The starting design is a 63-residue minibinder that lays its third strand and its helix against signal peptidase I from Neisseriaceae.

Target sequence: MKHFDFSRKRLLTGFILGLVLIAVKTGYDHAYPNRKLLVGKQVMSCLPWDFYYWDSDRPAGEIKRNDLLIFPARKMQPVIKDGEKIVKMAAGLPGDKVTIRDGIVSINGSVIGDMAYGAKSFSKPMNYWDKEYVLQPNEIFVFGTEYNSYDSRYWGAYPMDLVDGHVSVLF

Starting binder: SEKYAEVYRPPLKGGRVTVIIAVYDKEDINDDDAEPLSPLQITGPLDEEYIRRLVERVLKFAQ

Folding the sequences together gives this model.
Amino acid sequence: MKHFDFSRKRLLTGFILGLVLIAVKTGYDHAYPNRKLLVGKQVMSCLPWDFYYWDSDRPAGEIKRNDLLIFPARKMQPVIKDGEKIVKMAAGLPGDKVTIRDGIVSINGSVIGDMAYGAKSFSKPMNYWDKEYVLQPNEIFVFGTEYNSYDSRYWGAYPMDLVDGHVSVLF
Amino acid sequence: SEKYAEVYRPPLKGGRVTVIIAVYDKEDINDDDAEPLSPLQITGPLDEEYIRRLVERVLKFAQ
Repeated sequence: MKHFDFSRKRLLTGFILGLVLIAVKTGYDHAYPNRKLLVGKQVMSCLPWDFYYWDSDRPAGEIKRNDLLIFPARKMQPVIKDGEKIVKMAAGLPGDKVTIRDGIVSINGSVIGDMAYGAKSFSKPMNYWDKEYVLQPNEIFVFGTEYNSYDSRYWGAYPMDLVDGHVSVLF
Repeated sequence: SEKYAEVYRPPLKGGRVTVIIAVYDKEDINDDDAEPLSPLQITGPLDEEYIRRLVERVLKFAQ
């Protein structure tokens, strides 16, 4: 085993520098939590892409229709653990009319999906989720194109102010 | 008015398919710029019977 250059001053300097580097990294991650490359297991997505860039420079008040949003799961148990990061499209914005009728989901009269998977999976009739409503301020309708996407068609609107940011598809 | 549906499904891979159902007004059948009334896209292990029933439900909804 090699003899270390054992100097109290050098050991304290190295320890302090290590603590400073940890603090800087921790502060950077805290200040910029939404600036990272997202890969498969870091987000739950019902979209055809595996790689995203998380861009926090577009705050929630700038959500446009069909933007890809990243947000924490809430009130989705047991299907999705609370706090898990989710990527879905913003299919509905405040003022949009959501109609779910006889297993068909539409927004402003435009059909975007159906309820058949949920009806089978939860053993419910096709009209179980029948509802018509207008998205209120701070409400969005999030949606995925996968047949088993668990989104606003089942659990309703998501609060806009809880959206973490936007994502862009890399590939 | 009368409606019709166009169903697009790219070649199947691994038992999965992406199905796009676009509903048009019959009056727009020759209008290449017509926007569909009820465009729908769904991806998954979808069989022919499910797709047929889905098209029927979408057309009924569009009435």

Along that strand, Ser38 and Leu40 rest on the target's Val111 to Gly113 stretch, while Thr43 forms backbone hydrogen bonds with target Thr145 and Tyr147. From the helix, Arg57 makes a salt bridge with target Asp114, and Phe61 covers a patch around target Ile104. The structures and binding effects described here are all computational predictions, not measurements. Each design is compared with the parent sequence, meaning the best one so far.

## Design 1: L40R

Might the L40R variant bind more poorly? Yes, far poorer binding is expected. Leu40 lies against target Val111, Ile112 and Gly113, and with arginine there, no reliable bound arrangement emerges. A long, charged side chain probably suits this nonpolar contact badly.

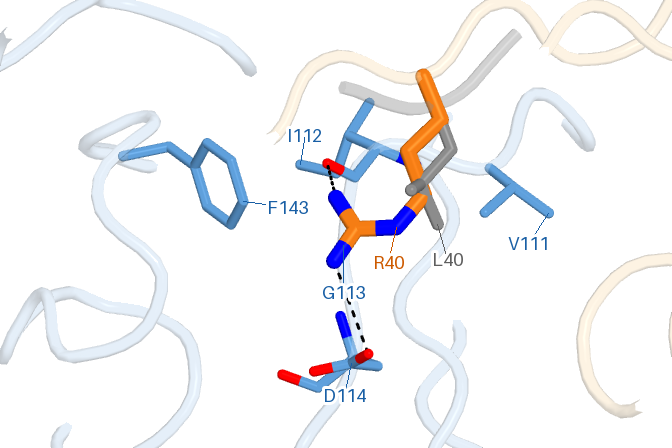
L40R beside target Val111, Ile112 and Gly113, with the old side chain gray, the new one orange and target residues blue. Only one of the repeated predictions is pictured each time, with dashes for its possible hydrogen bonds; some don't hold up in repeat predictions, and the text doesn't count them.

## Design 2: A62Q

Would dropping A62Q mean missing a better binder? Yes, it is predicted to bind better. Ala62 has no steady contact, whereas the longer glutamine reaches from the helix to hydrogen-bond with the backbone of target Gly109. That bond plausibly explains the gain, and A62Q joins the parent sequence.

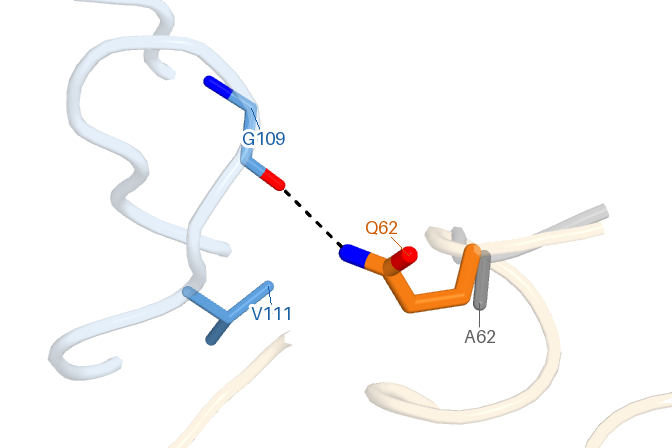
A62Q with target Gly109 and Val111.

## Design 3: R57M

True or false: R57M weakens binding? False; predicted binding barely shifts. Methionine gives up the salt bridge to target Asp114, but keeps arginine's contacts with Ile104 and Met126 and adds Gly103. Packing may make up for the lost charge pair. The parent sequence keeps arginine.

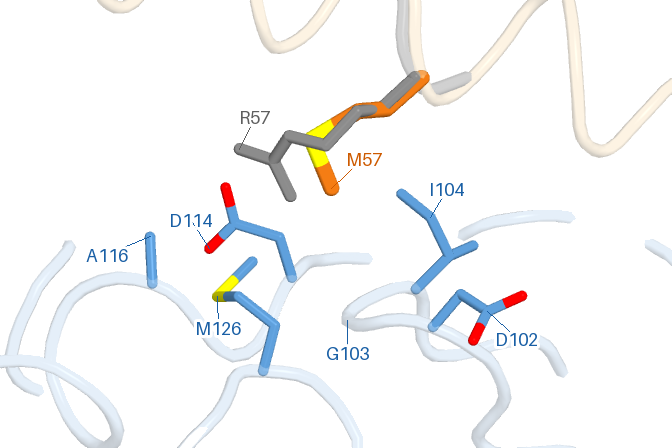
R57M with target Gly103, Ile104, Asp114 and Met126.

## Design 4: F61L

Does F61L outperform the parent sequence? No, it is predicted to underperform. The Phe61 ring spans target Thr99, Arg101, Ile104, Ser106 and Val111, while leucine reaches only Ile104. Binder Arg57 also loses touch with target Met126, and either change might contribute.

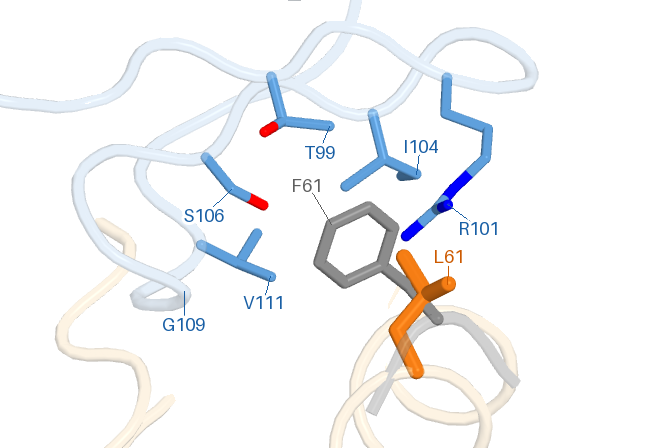
F61L with target Thr99, Arg101, Ile104, Ser106 and Val111.

## Design 5: G44L

Should we expect poorer binding from G44L? Yes, modelled binding declines. Gly44, at the end of the third strand, only grazes target Tyr147. Leucine packs against it, and binder Tyr50 gains target Ala116, so the contacts don't explain the decline. Perhaps the backbone needs glycine's flexibility here.

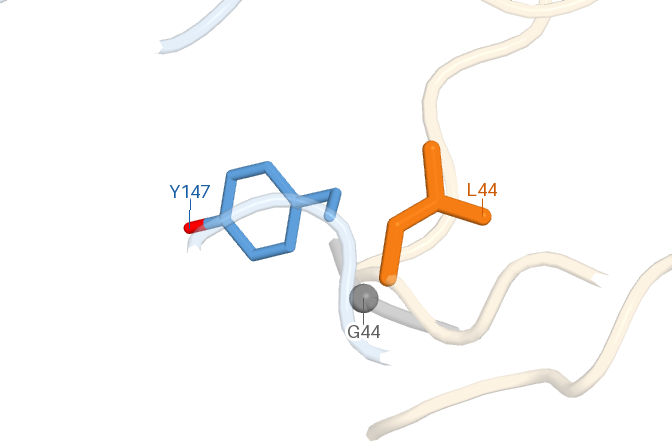
G44L with target Tyr147.

## Design 6: L37N and L54I

Would passing over L37N with L54I cost us a better binder? No, predicted binding falls. On the strand, Asn37 loses the backbone hydrogen bond to target Ser110. On the helix, Ile54 still meets target Asp114, and Tyr50 gains target Ala116. The lost bond is a possible cause, but the two edits can't be separated.

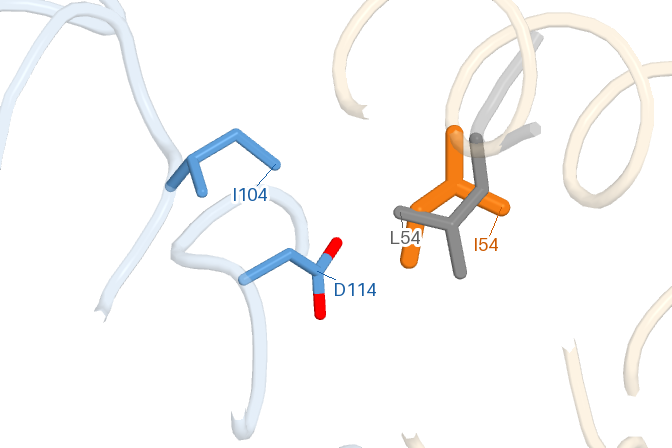
L54I with target Ile104 and Asp114.

## Design 7: R16E and L54F

True or false: R16E with L54F makes a weaker binder? True, far weaker in the prediction, with no dependable pose. In the parent sequence, Arg16 on the second strand pairs with target Glu146, and Leu54 rests on target Asp114. Glutamate could repel Glu146, the bulky ring could crowd Asp114, or both.

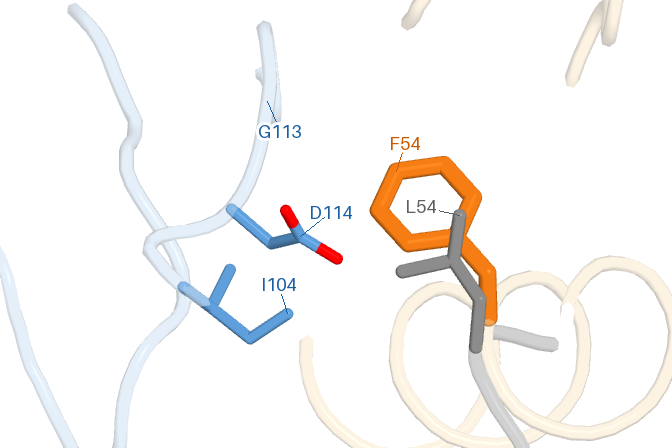
L54F with target Ile104, Gly113 and Asp114.

## Design 8: S38L and I42V

Does S38L with I42V beat the parent sequence? No, it is expected to bind less well. Ser38 hydrogen-bonds to the backbone of target Val111; leucine has no hydroxyl and instead meets target Ala91 and Ile112. Val42 keeps its contact with target Tyr147, and Leu37 gains packing on target Ser110. The missing hydroxyl may matter, though neither edit is tested alone.

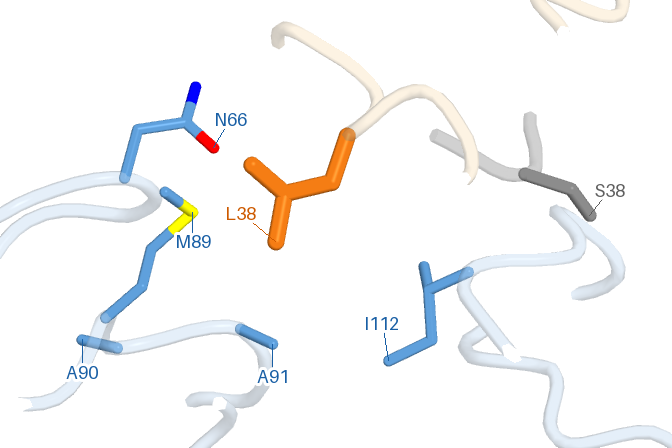
S38L near target Ala91 and Ile112, with the old binder laid onto the new pose.

## Design 9: L37Q and P45D

Might L37Q with P45D bind more poorly? Yes, poorer binding is expected. Position 37 loses its backbone bond to target Ser110, and loop position 45 comes away from target Tyr147. Binder Leu40 also loses target Gly113, and Gln62 its bond to target Gly109, suggesting a broader loosening.

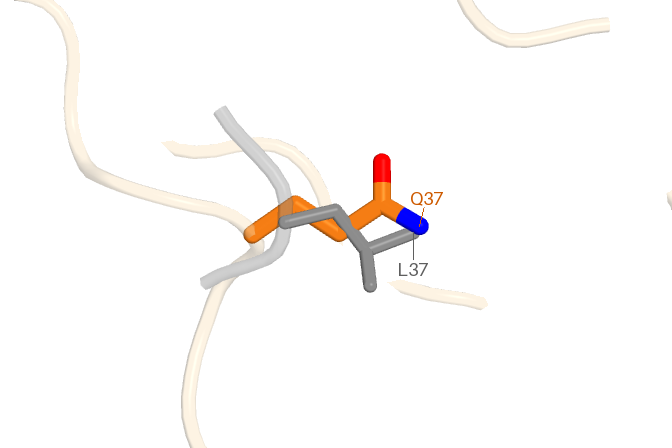
L37Q, with no target residue close enough to draw.

## Design 10: Y50W and V58I

Would skipping Y50W with V58I mean missing an improvement? No, predicted binding drops sharply. Tyr50 hydrogen-bonds to target Asp114 and Val58 sits on target Val111, but their replacements only brush the target. The pose shifts, and Gln62 loses its bond to target Gly109. Two larger side chains may keep the helix from seating.

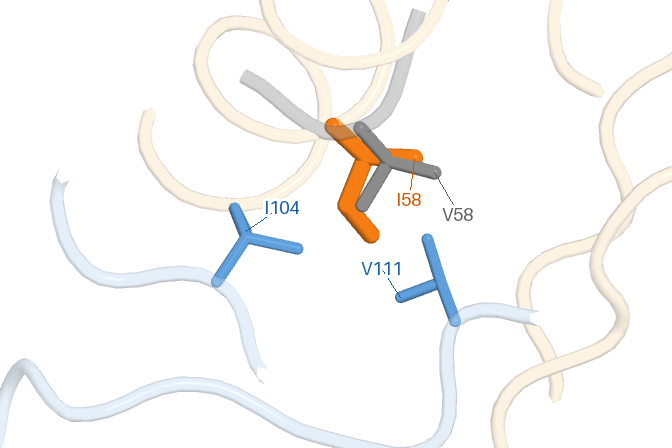
V58I with target Ile104 and Val111.

## Design 11: P39I and R52D

True or false: P39I with R52D weakens binding? False; predicted binding is far stronger, and both edits enter the parent sequence. Like proline, Ile39 only skims target Ser110 and Val111, now with Ile112 too. Helix position 52 makes no steady contact either way, while Arg57 gains a hydrogen bond to the backbone of target Gly103.

These changes hardly explain so large a gain. Removing proline may let the third strand take a more regular shape, but neither edit can claim the credit alone.

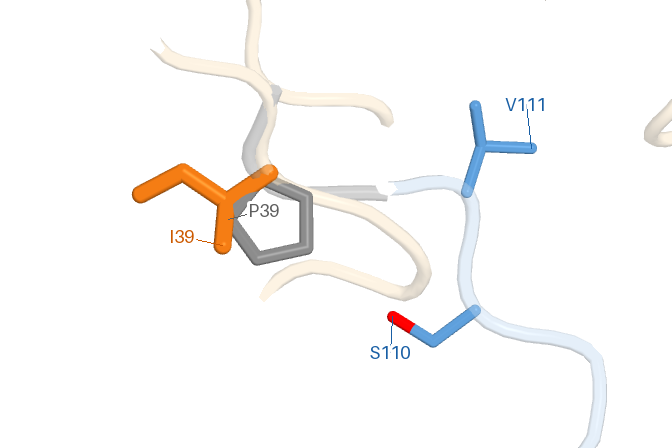
P39I with target Ser110 and Val111.

## Design 12: L40P and L54R

Does L40P with L54R outperform the parent sequence? No, it is predicted to do far worse, and no convincing complex forms. The two leucines together cover target Val111 through Asp114. Proline may distort the strand, and arginine may fit poorly despite the nearby negative charge.

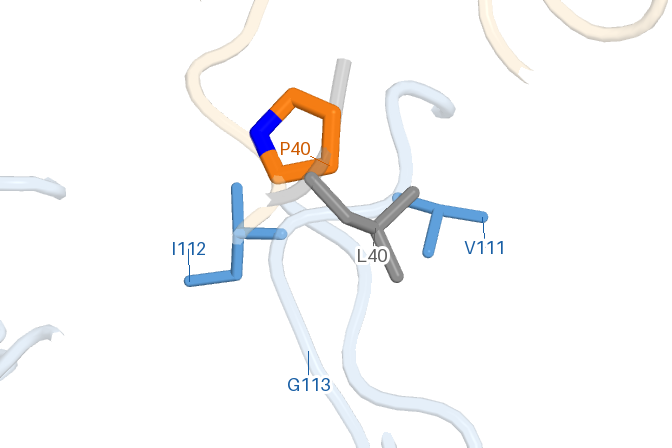
L40P with target Val111, Ile112 and Gly113.

## Design 13: I29R

Might I29R weaken the binder's hold? No; predicted binding is similar. This loop position makes no lasting target contact as either isoleucine or arginine, which probably explains the indifference. The edit is not kept.

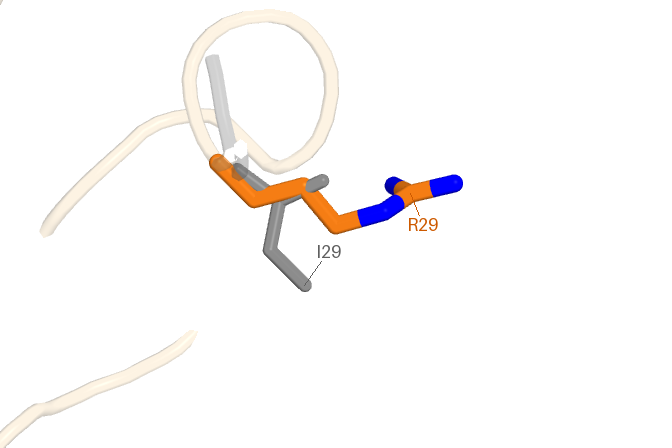
I29R, with no target residue near enough to show.

## Design 14: F61A

Would leaving out F61A mean missing a better binder? No, it is modelled to bind about the same, and Phe61 stays. Of the ring's target partners, alanine retains only Ile104. Binder Ser38 gains target Ser110, while Leu40 loses target Val111.

Leucine lost the same ring contacts and did worse, though in an earlier parent sequence. Lost packing alone therefore can't explain both results.

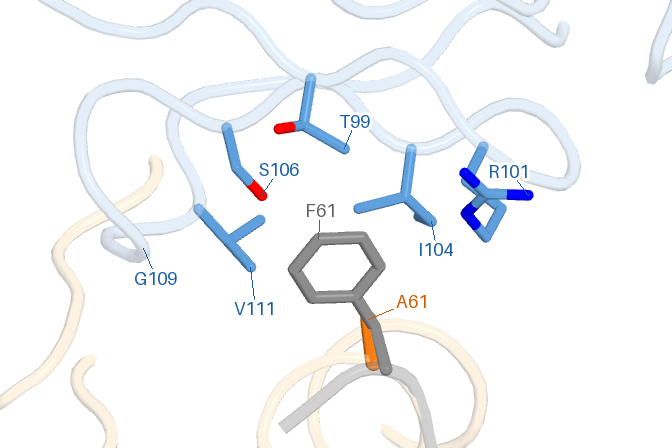
F61A with target Thr99, Arg101, Ile104, Ser106 and Val111.

## Design 15: E49D

True or false: E49D makes a weaker binder? False; computed binding hardly moves. The edit shortens a helix side chain but preserves its charge, and neither version steadily touches the target. The parent sequence is unchanged.

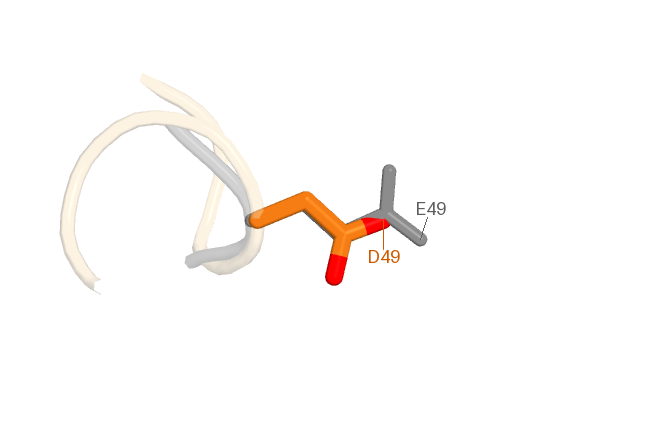
E49D, with no target residue close enough to draw.

## Design 16: L37A and S38V

Does L37A with S38V improve on the parent sequence? No, it is predicted to bind far worse. Val38 packs against target Ser110 and Val111, but the hydrogen bonds from positions 37 and 38 to those residues disappear. Binder Arg57 also loses target Gly103, Ile104 and Met126, so disturbing the strand may unsettle the helix too.

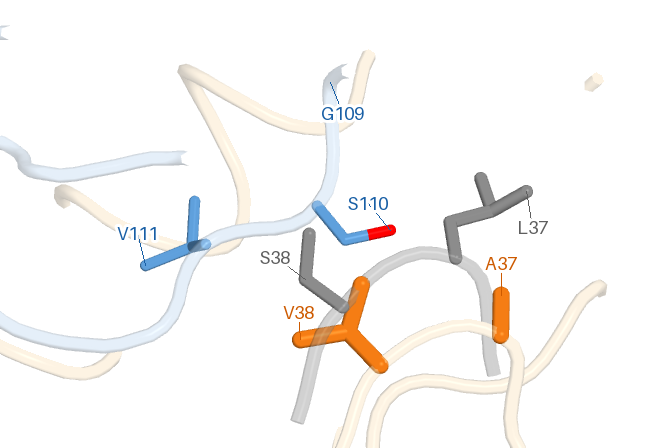
S38V and L37A with target Gly109, Ser110 and Val111.

## Design 17: E49D and F61A

Might E49D and F61A together bind more poorly? No; similar binding is expected, as with each alone. Asp49 stays clear of the target, Ala61 reaches only target Ile104, and Leu40 again loses target Val111. The ring seems dispensable in this parent sequence, but neither edit is carried forward.

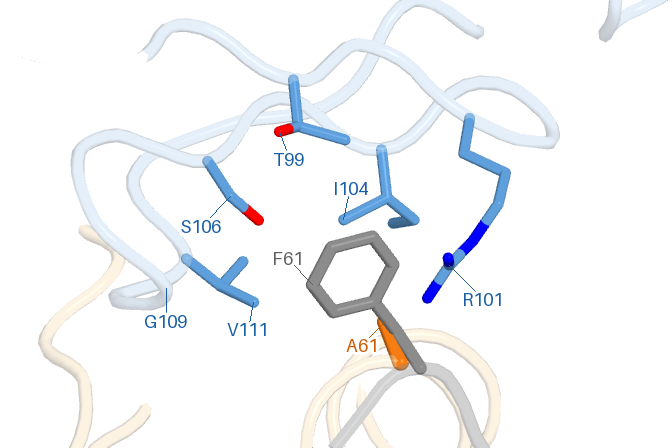
F61A, here paired with E49D, facing target Arg101, Ile104, Ser106 and Val111.

## Design 18: P10F and A22Q

Would dropping P10F with A22Q cost us a better binder? Yes, predicted binding improves, and both join the parent sequence. These positions, on the first and second strands, have no steady target contact before or after. Binder Leu40 even loses target Val111, and Arg57 its bond to target Gly103. The contacts don't explain the gain; an effect on the binder's own fold is one possibility.

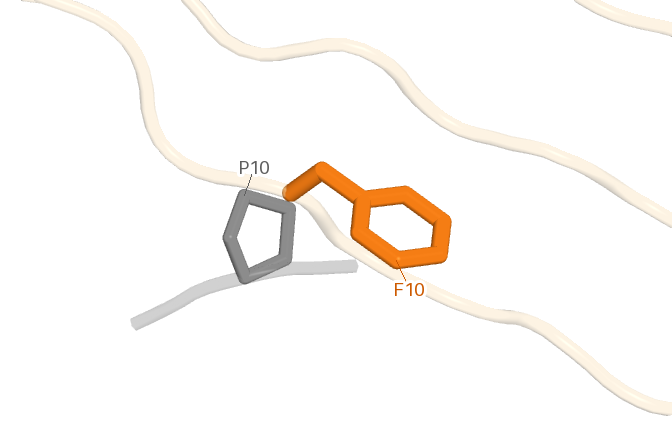
P10F, with no target residue near enough to show.

## Design 19: R16S and I42M

True or false: R16S with I42M weakens binding? False; the prediction barely changes, and neither edit is kept. Serine gives up the salt bridge to target Glu146, Met42 stays against target Tyr147, and Tyr50 gains target Ala116. Either the bridge contributes little or the other changes offset its loss.

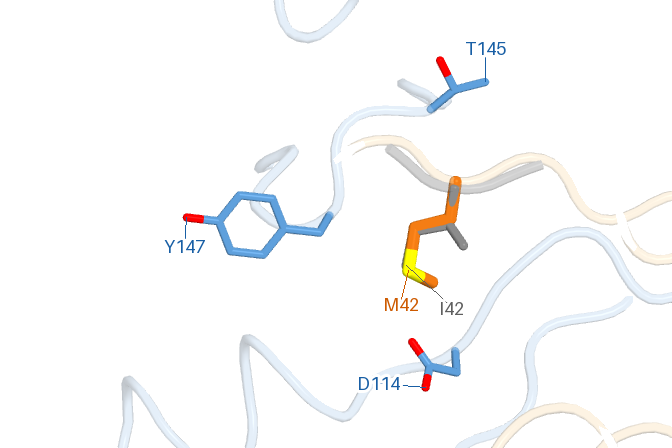
I42M with target Asp114, Thr145 and Tyr147.

## What this target wants

The best design overall is design 18, which carries P10F, A22Q, P39I, R52D and A62Q. It is predicted to bind far better than the start, with a confidently modelled interface.

Final binder: SEKYAEVYRFPLKGGRVTVIIQVYDKEDINDDDAEPLSILQITGPLDEEYIDRLVERVLKFQQ

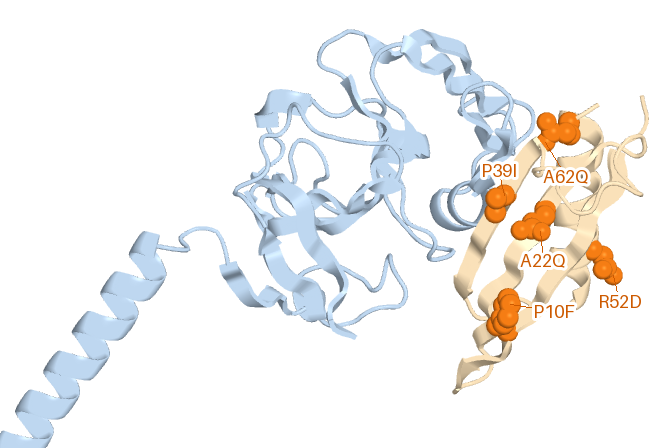
The final complex, with the target pale blue, the binder pale orange and side chains that differ from the start as orange spheres.

The predictions favor a binder strand held by hydrogen bonds at both ends: Leu37 and the small, polar Ser38 to target Ser110 and Val111, and Thr43 to the backbone of target Thr145 and Tyr147. Between them, they favor nonpolar Leu40 on target Ile112 and Gly113. A hydrophobic residue at binder position 42 joins Pro45 against target Tyr147, with glycine preferred over leucine at 44.

On the helix, they favor Tyr50 and Leu54 at target Asp114, compact Val58 at target Val111, and a glutamine at 62 that can reach the backbone of target Gly109. Binder position 57 accepts either arginine or methionine, both long enough to lie on target Ile104 and Met126. Phe61 covers a broad patch, yet alanine does about as well in a later parent sequence, while leucine does worse in an earlier one.

The predictions argue against arginine at binder position 40, and against the paired edits that put proline there, add bulk to the helix face or break the hydrogen bonds at 37 and 38. They also reward looking beyond the contacts: both successful pairs replace a proline in a binder strand, though why they help remains uncertain.